# Mutations in a minibinder against an anti-sigma factor antagonist

Target, anti-sigma factor antagonist: MADNREAVGHGRLTVVRTETDDITVLGLDGEIDHQSVGGLTRALSPADTAAGRRVVVDLSQVTFMDSSGVNALIGAFHSTQTAQGWLRLVGARGAVLRTLQLVGLDTFVPFHPTLEDALAATDPDN

Starting binder: MNKKEDKKIIIRLIFDLSFELIEFFGEIIKAKEKNDKKYDDIVIRFKYLLPVFFNLIDKLAKL

Folding the sequences together gives this model.
């Protein structure tokens, strides 16, 4: 099945959703702020709970993130924990990485340098 | 140098989070008044954000 990208908002943020081995991968490209974060929160929606138990968010192409992005990721973490899954972040760098570290998200959500690393990480009890 | 950049990020986060926390208070009050099933979820999300806000203030005070 060919995946088609769908732009959300004013094109500041592109969210590409793919599924692999019961893991939902969200590839993000652009800026995450109060005007663009809706595409991310929609992609993380509880309506996809069965497919969203195990979620990877790829931030490698994200150039900006404010508190709305932090809030969306915290909500996703809560949802995945409620579904007895997990949330993993990929490729955060620069000011985005510092933002996430300063808020302390790295203390309870695993960060990985690449998508391959996040997909290969060991699950304690699958 | 990194401290100066961190200071700018912290200040921006504190301002942005203050508006989000005010909005959360409003949502908590509305959800409680309407006996909304979302009340517990909103409170849990607020509980994650509030310590973040105070920790950022502590970090700023040390810079």
């Amino acid at each position: 099945m060919a995946d088609n990208r769908e732009a959300v908002g004013h094109g500041r943020l592109t969210v590409v959703r793919t599924e692999t081995d019961d893991i939902t991968v969200l590839g993000l490209d652009g800026e995450i702020d109060h005007q663009s974060v809706g595409g991310l929160t929609r992609a993380l929606s509880p309506a996809d709970t069965a497919a969203g138990r195990r979620v990877v968010v790829d931030l490698s192409q994200v150039t900006f993130m404010d508190s709305s992005g932090v809030n969306a990721l915290i909500g996703a973490f809560h949802s995945t924990q409620t579904a007895q899954g997990w949330l993993r972040l990929v490729g955060a760098r620069g000011a985005v990485l510092r933002t996430l570290q300063l808020v302390g998200l790295d203390t309870f959500v695993p960060f990985h340098p690449t998508l391959e690393d996040a997909l290969a990480a060991t699950d304690p009890d699958n | 140098m990194n401290k100066k950049e961190d200071k700018k990020i912290i200040i921006r986060l504190i301002f942005d989070l203050s508006f989000e926390l005010i909005e959360f208070f409003g949502e908590i009050i509305k959800a409680k008044e309407k006996n909304d099933k979302k009340y517990d979820d909103i409170v849990i999300r607020f509980k994650y954000l509030l310590p973040v806000f105070f920790n950022l203030i502590d970090k700023l005070a040390k810079l």

All structures and outcomes here are computed predictions, not laboratory measurements.

Design 1. For the binder variant carrying E20I and R45E, predicted binding strength persists. Binder E20 hydrogen-bonds to target H34, S67 and the S68 backbone, whereas I20 only rests against S67. Binder E45 loses the arginine's hydrogen bond to target N71, and binder Y48 leaves target I74. These contacts may be dispensable, or the two mutations may offset each other. The starting binder remains the reference.

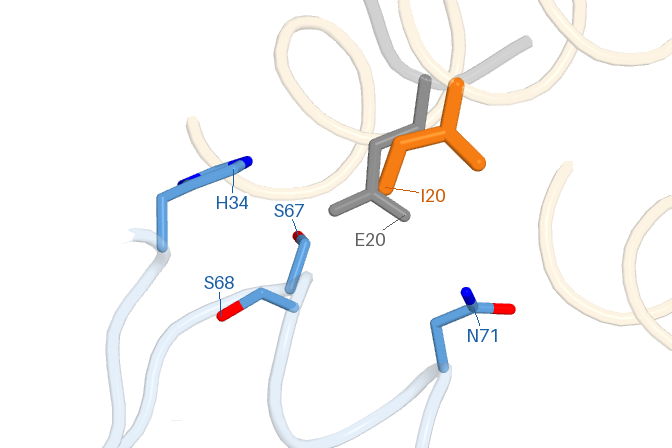
Binder mutation E20I near target H34, S67, S68 and N71, with the old side chain in gray, the new one in orange and target residues in blue. Throughout, dashed lines are the polar contacts of just the one model drawn; the text goes by what most predictions agree on, which may be fewer bonds.

Design 2. Once D41G is made, the binder is expected to grip the target about as tightly as the reference does. Neither aspartate nor glycine at this second-helix position keeps a consistent contact with the target, which may explain the tolerance. The mutation is not kept.

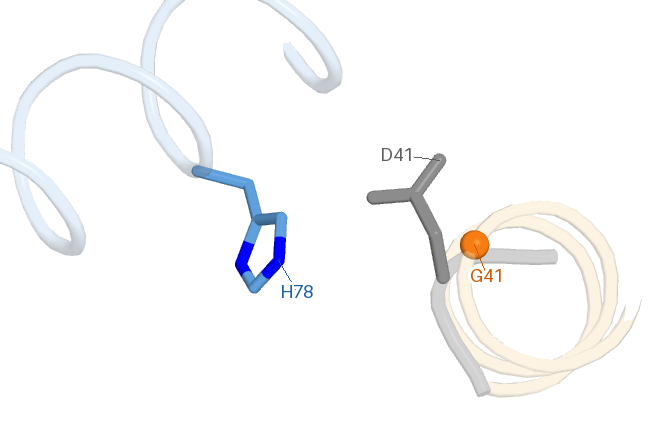
Binder mutation D41G beside target H78.

Design 3. Under Y48E, computed affinity holds steady. The binder's tyrosine lies against target I74, which the glutamate only grazes. That hydrophobic contact apparently contributes little in this background, and the reference is unchanged.

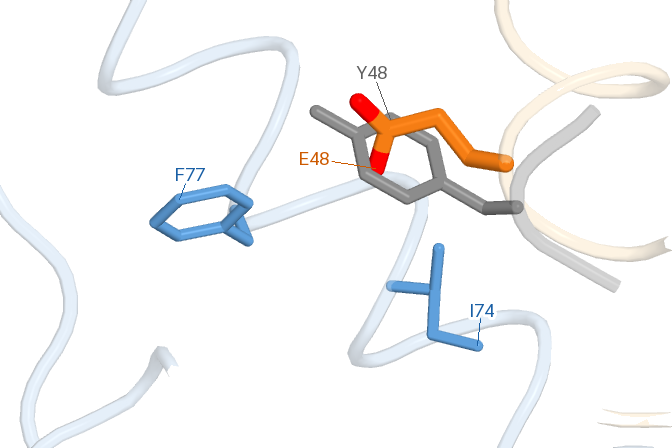
Binder mutation Y48E with target I74 and F77.

Design 4. R12V makes the binder engage the target no differently in the model. Binder R12, in the first helix, merely brushes target F64, and valine makes no lasting contact, as expected of a peripheral position. Binder E20 also loses its hydrogen bond to target S67 without evident cost. R12 is retained.

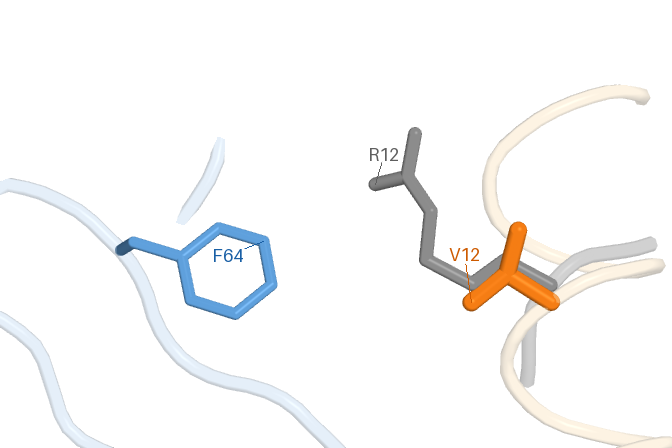
Binder mutation R12V near target F64.

Design 5. For the L13F variant, predicted binding strength shrinks. Binder L13 sits against target T99 and V103, but with phenylalanine the complex cannot be modelled reliably. Both residues are hydrophobic, so the larger, rigid ring may simply not fit. Leucine stays.

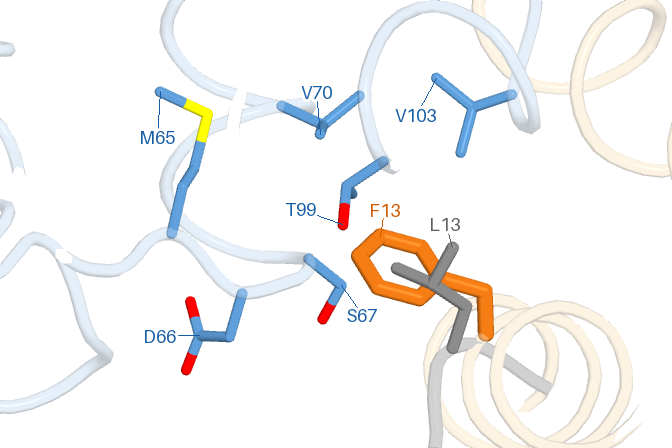
Binder mutation L13F among target S67, V70, T99 and V103.

Design 6. Once D6W and L17N are made, the binder is predicted to hold the target far more loosely than the reference does. Binder D6 lightly touches target R98 and L102, and binder L17 lies against target S67. The variant has no dependable bound structure, so the cost of the bulky tryptophan cannot be separated from that of the polar asparagine. Both are dropped.

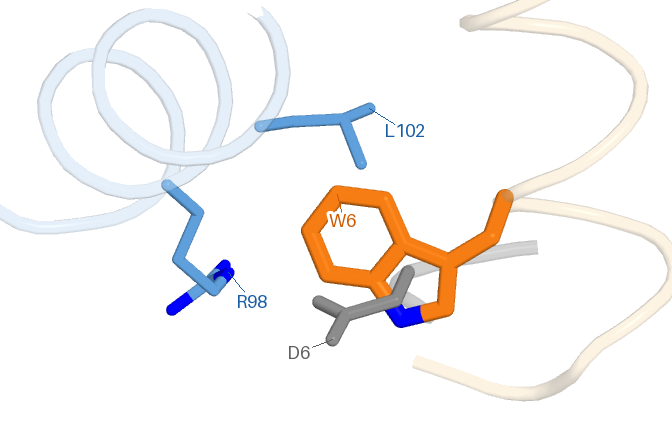
Binder mutation D6W near target R98 and L102.

Design 7. Under E5Q and I9N, computed affinity goes down. Binder E5 has no regular partner on the target, whereas binder I9 nestles against target R98, T99 and L102. The variant's placement is uncertain. Loss of the isoleucine's nonpolar packing is the likelier cause, although it is not tested alone, and neither mutation is kept.

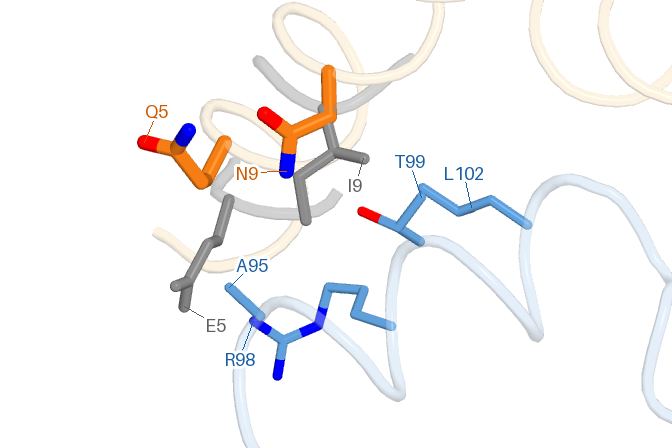
Binder mutations I9N and E5Q with target R98, T99 and L102.

Design 8. L56A makes the binder attach less well in the prediction. Binder L56, late in the second helix, leans on target L102, and the alanine variant yields no trustworthy complex. Shortening the side chain plausibly removes support that this end of the interface needs in the starting binder, which remains the reference.

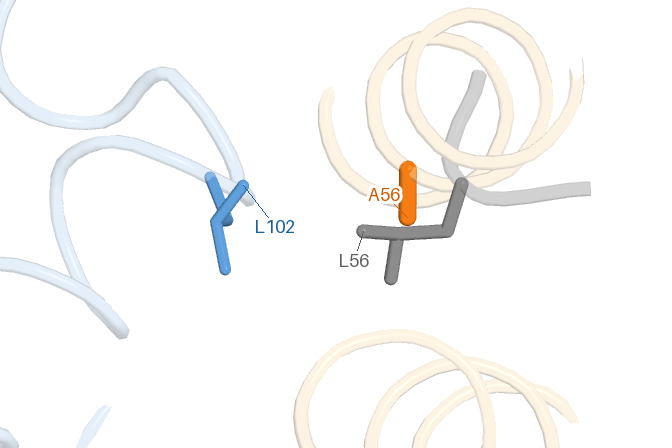
Binder mutation L56A beside target L102.

Design 9. For the variant with P51M and N55H, predicted binding strength grows. Neither original binder residue holds a contact with the target. H55 now hydrogen-bonds to the backbone of target L102 and rests on V103, while M51 makes no consistent contact. The histidine offers a direct explanation, but replacing a proline may also steady the second helix, so the credit cannot be divided. This design becomes the reference.

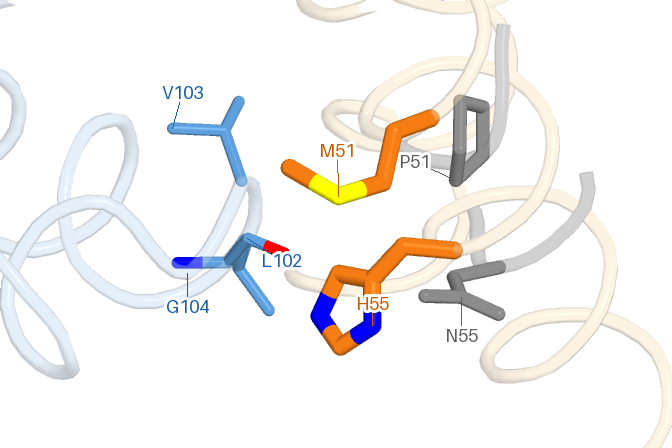
Binder mutations N55H and P51M with target L102, V103 and G104.

Design 10. Once L17W and I44T are made, the binder is expected to grip more loosely than the reference does. Binder W17 extends beyond target S67 to V70, N71 and I74, and binder T44 meets target H78 as the isoleucine does. Elsewhere, binder D6 and L13 lose their packing against target R98 and S67, respectively, while binder E20 gains a hydrogen bond to target H34. The large ring may displace the first helix, though the threonine could also contribute. Neither mutation is carried forward.

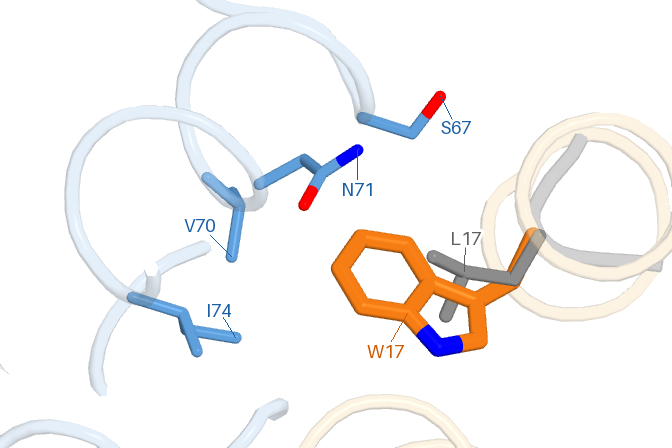
Binder mutation L17W with target S67, V70, N71 and I74.

Design 11. Under L56A, now made alongside M51 and H55, computed affinity goes up. Binder L56 contacts target L102 and V103, whereas alanine only skims L102. Binder L13 gains packing with target V103, V52 with target I74, and E20 a hydrogen bond to target H34. Binder L13, Y48 and K59 lose contact with target S67, H78 and L102, respectively. The reversal from design 8 suggests that, with M51 and H55 present, a smaller side chain lets the helices settle differently. This design becomes the reference.

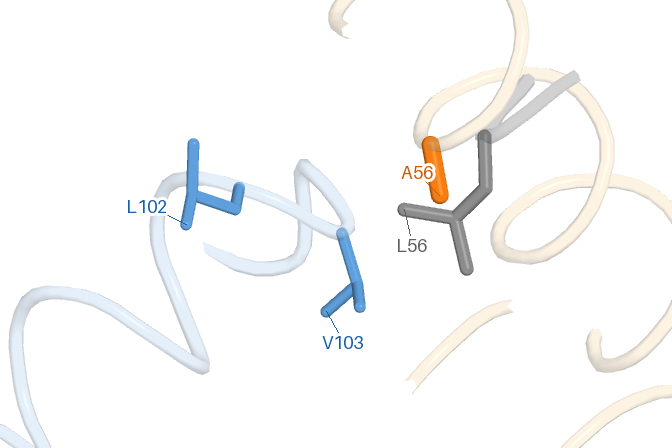
Binder mutation L56A with target L102 and V103.

Design 12. E20R with Y48F makes predicted binding much worse. Binder R20 keeps a hydrogen bond to target H34 and lies along S68 and N71, but lacks the glutamate's bonds to S67, N71 and the S68 backbone. Binder F48 retains the tyrosine's contacts with target I74 and F77. Since design 1 tolerates losing the glutamate, the arginine's length or positive charge is a plausible culprit, though it is not isolated. The reference stands.

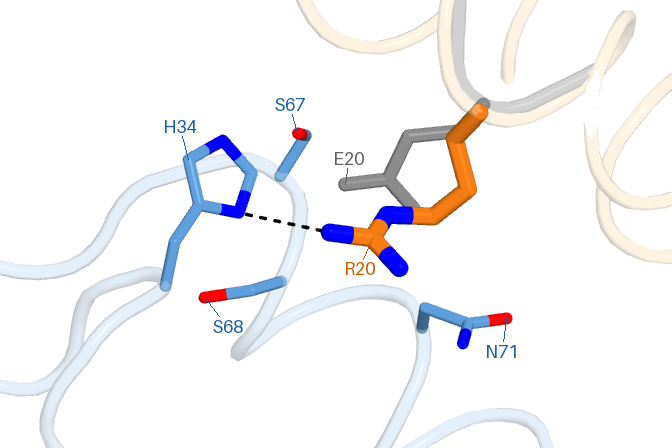
Binder mutation E20R with target H34, S67, S68 and N71.

Design 13. For the variant with D16V and L17Q, predicted binding strength shrinks sharply. In the reference, binder D16 grazes target S67 and binder L17 presses against it. No reliable complex emerges for the variant. As in design 6, a polar amide replaces L17, but valine, which is less suited to a helix, may add to the loss. Both mutations are discarded.

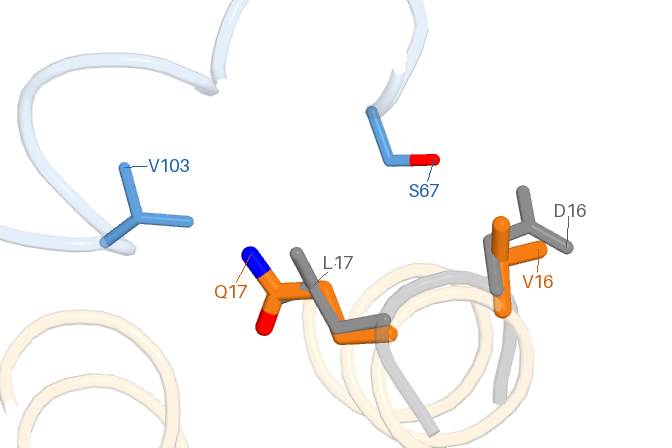
Binder mutations L17Q and D16V with target S67 and V103.

Design 14. Once D16E and E20I are made, the binder is predicted to grip the target far more tightly than the reference does. Longer than aspartate, binder E16 hydrogen-bonds to both the side chain and backbone of target S67, despite the like charge of nearby target D66. Binder I20 gives up the glutamate's hydrogen bonds and lies against target S67 and N71, and the backbone of binder L13 gains a hydrogen bond to S67. Polar recognition of this serine thus moves one helical turn, from position 20 to 16. The mutations may cooperate, but neither is tested alone. This design becomes the reference.

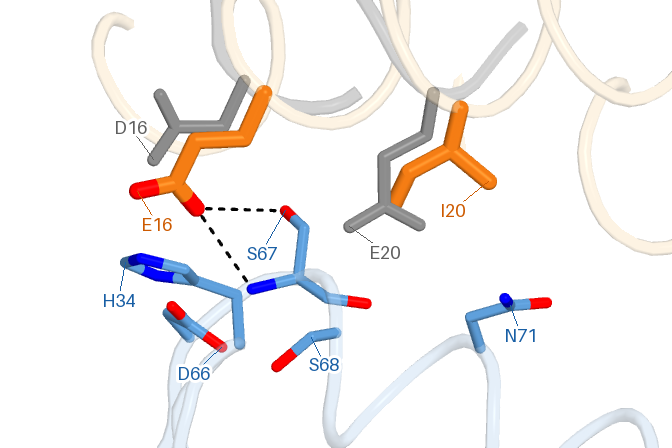
Binder mutations E20I and D16E with target H34, D66, S67, S68 and N71.

Design 15. Under R45Q, computed affinity holds steady. Binder R45 hydrogen-bonds to target N71 and lies over G75 and H78. Glutamine bonds to both the side chain and backbone of N71 and touches target I74 instead. The exchange appears even, suggesting that a positive charge is unnecessary here. R45 is retained.

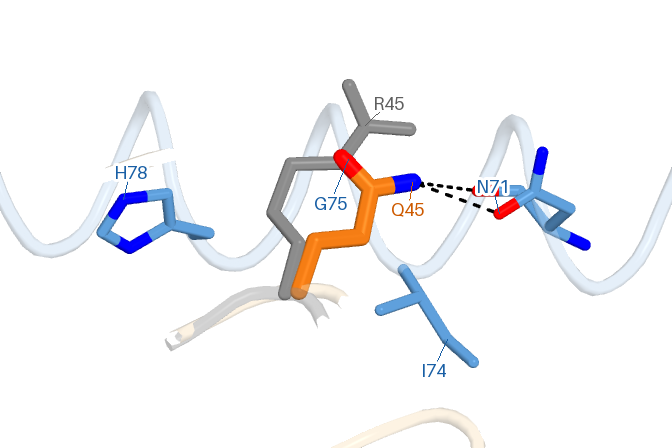
Binder mutation R45Q with target N71, I74, G75 and H78.

Design 16. L17N alone makes modelled binding far worse. The binder's leucine sits against target S67, which asparagine scarcely reaches, and a new hydrogen bond from binder R45 to the target N71 backbone does not compensate. Position 17 appears to need nonpolar packing even beside a polar serine, consistent with designs 6 and 13. The mutation is not kept.

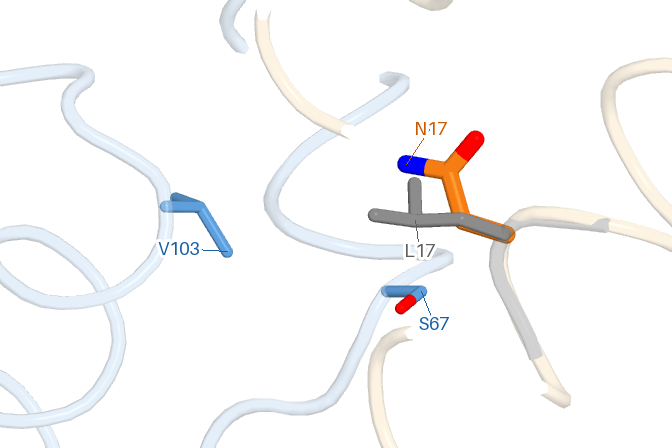
Binder mutation L17N with target S67 and V103.

The best overall is design 14, which carries D16E, E20I, P51M, N55H and L56A and is predicted to bind far better than the starting binder, with a confidently modelled interface.

Final binder: MNKKEDKKIIIRLIFELSFILIEFFGEIIKAKEKNDKKYDDIVIRFKYLLMVFFHAIDKLAKL

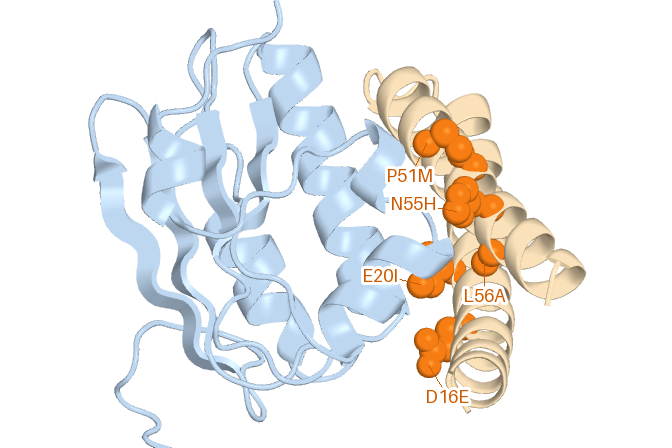
The final complex, with the target in pale blue, the binder in pale orange and side chains that differ from the start as orange spheres.

The predictions favor a binder that covers the target's hydrophobic surface and hydrogen-bonds to S67. On the first helix, they favor aliphatic side chains: I9 and I10 against target L102, L13 against T99 and V103, and L17 against S67. Binder E16 paired with I20 is the best combination tried around target S67 and N71, and binder D6 forms a salt bridge with target R98.

On the second helix, binder Y48, L49, M51 and V52 together cover target I74, F77, V103 and F108, while H55 rests against V103 and G104. Alanine is favored at binder position 56 only with M51 and H55 present. Binder positions 12, 41, 45 and 48 each tolerate a substitution in the backgrounds tested.

The predictions most clearly disfavor phenylalanine at binder position 13 and asparagine at 17. Asparagine at 9, glutamine or tryptophan at 17, and arginine at 20 are also best avoided, although the evidence against them comes only from paired mutations.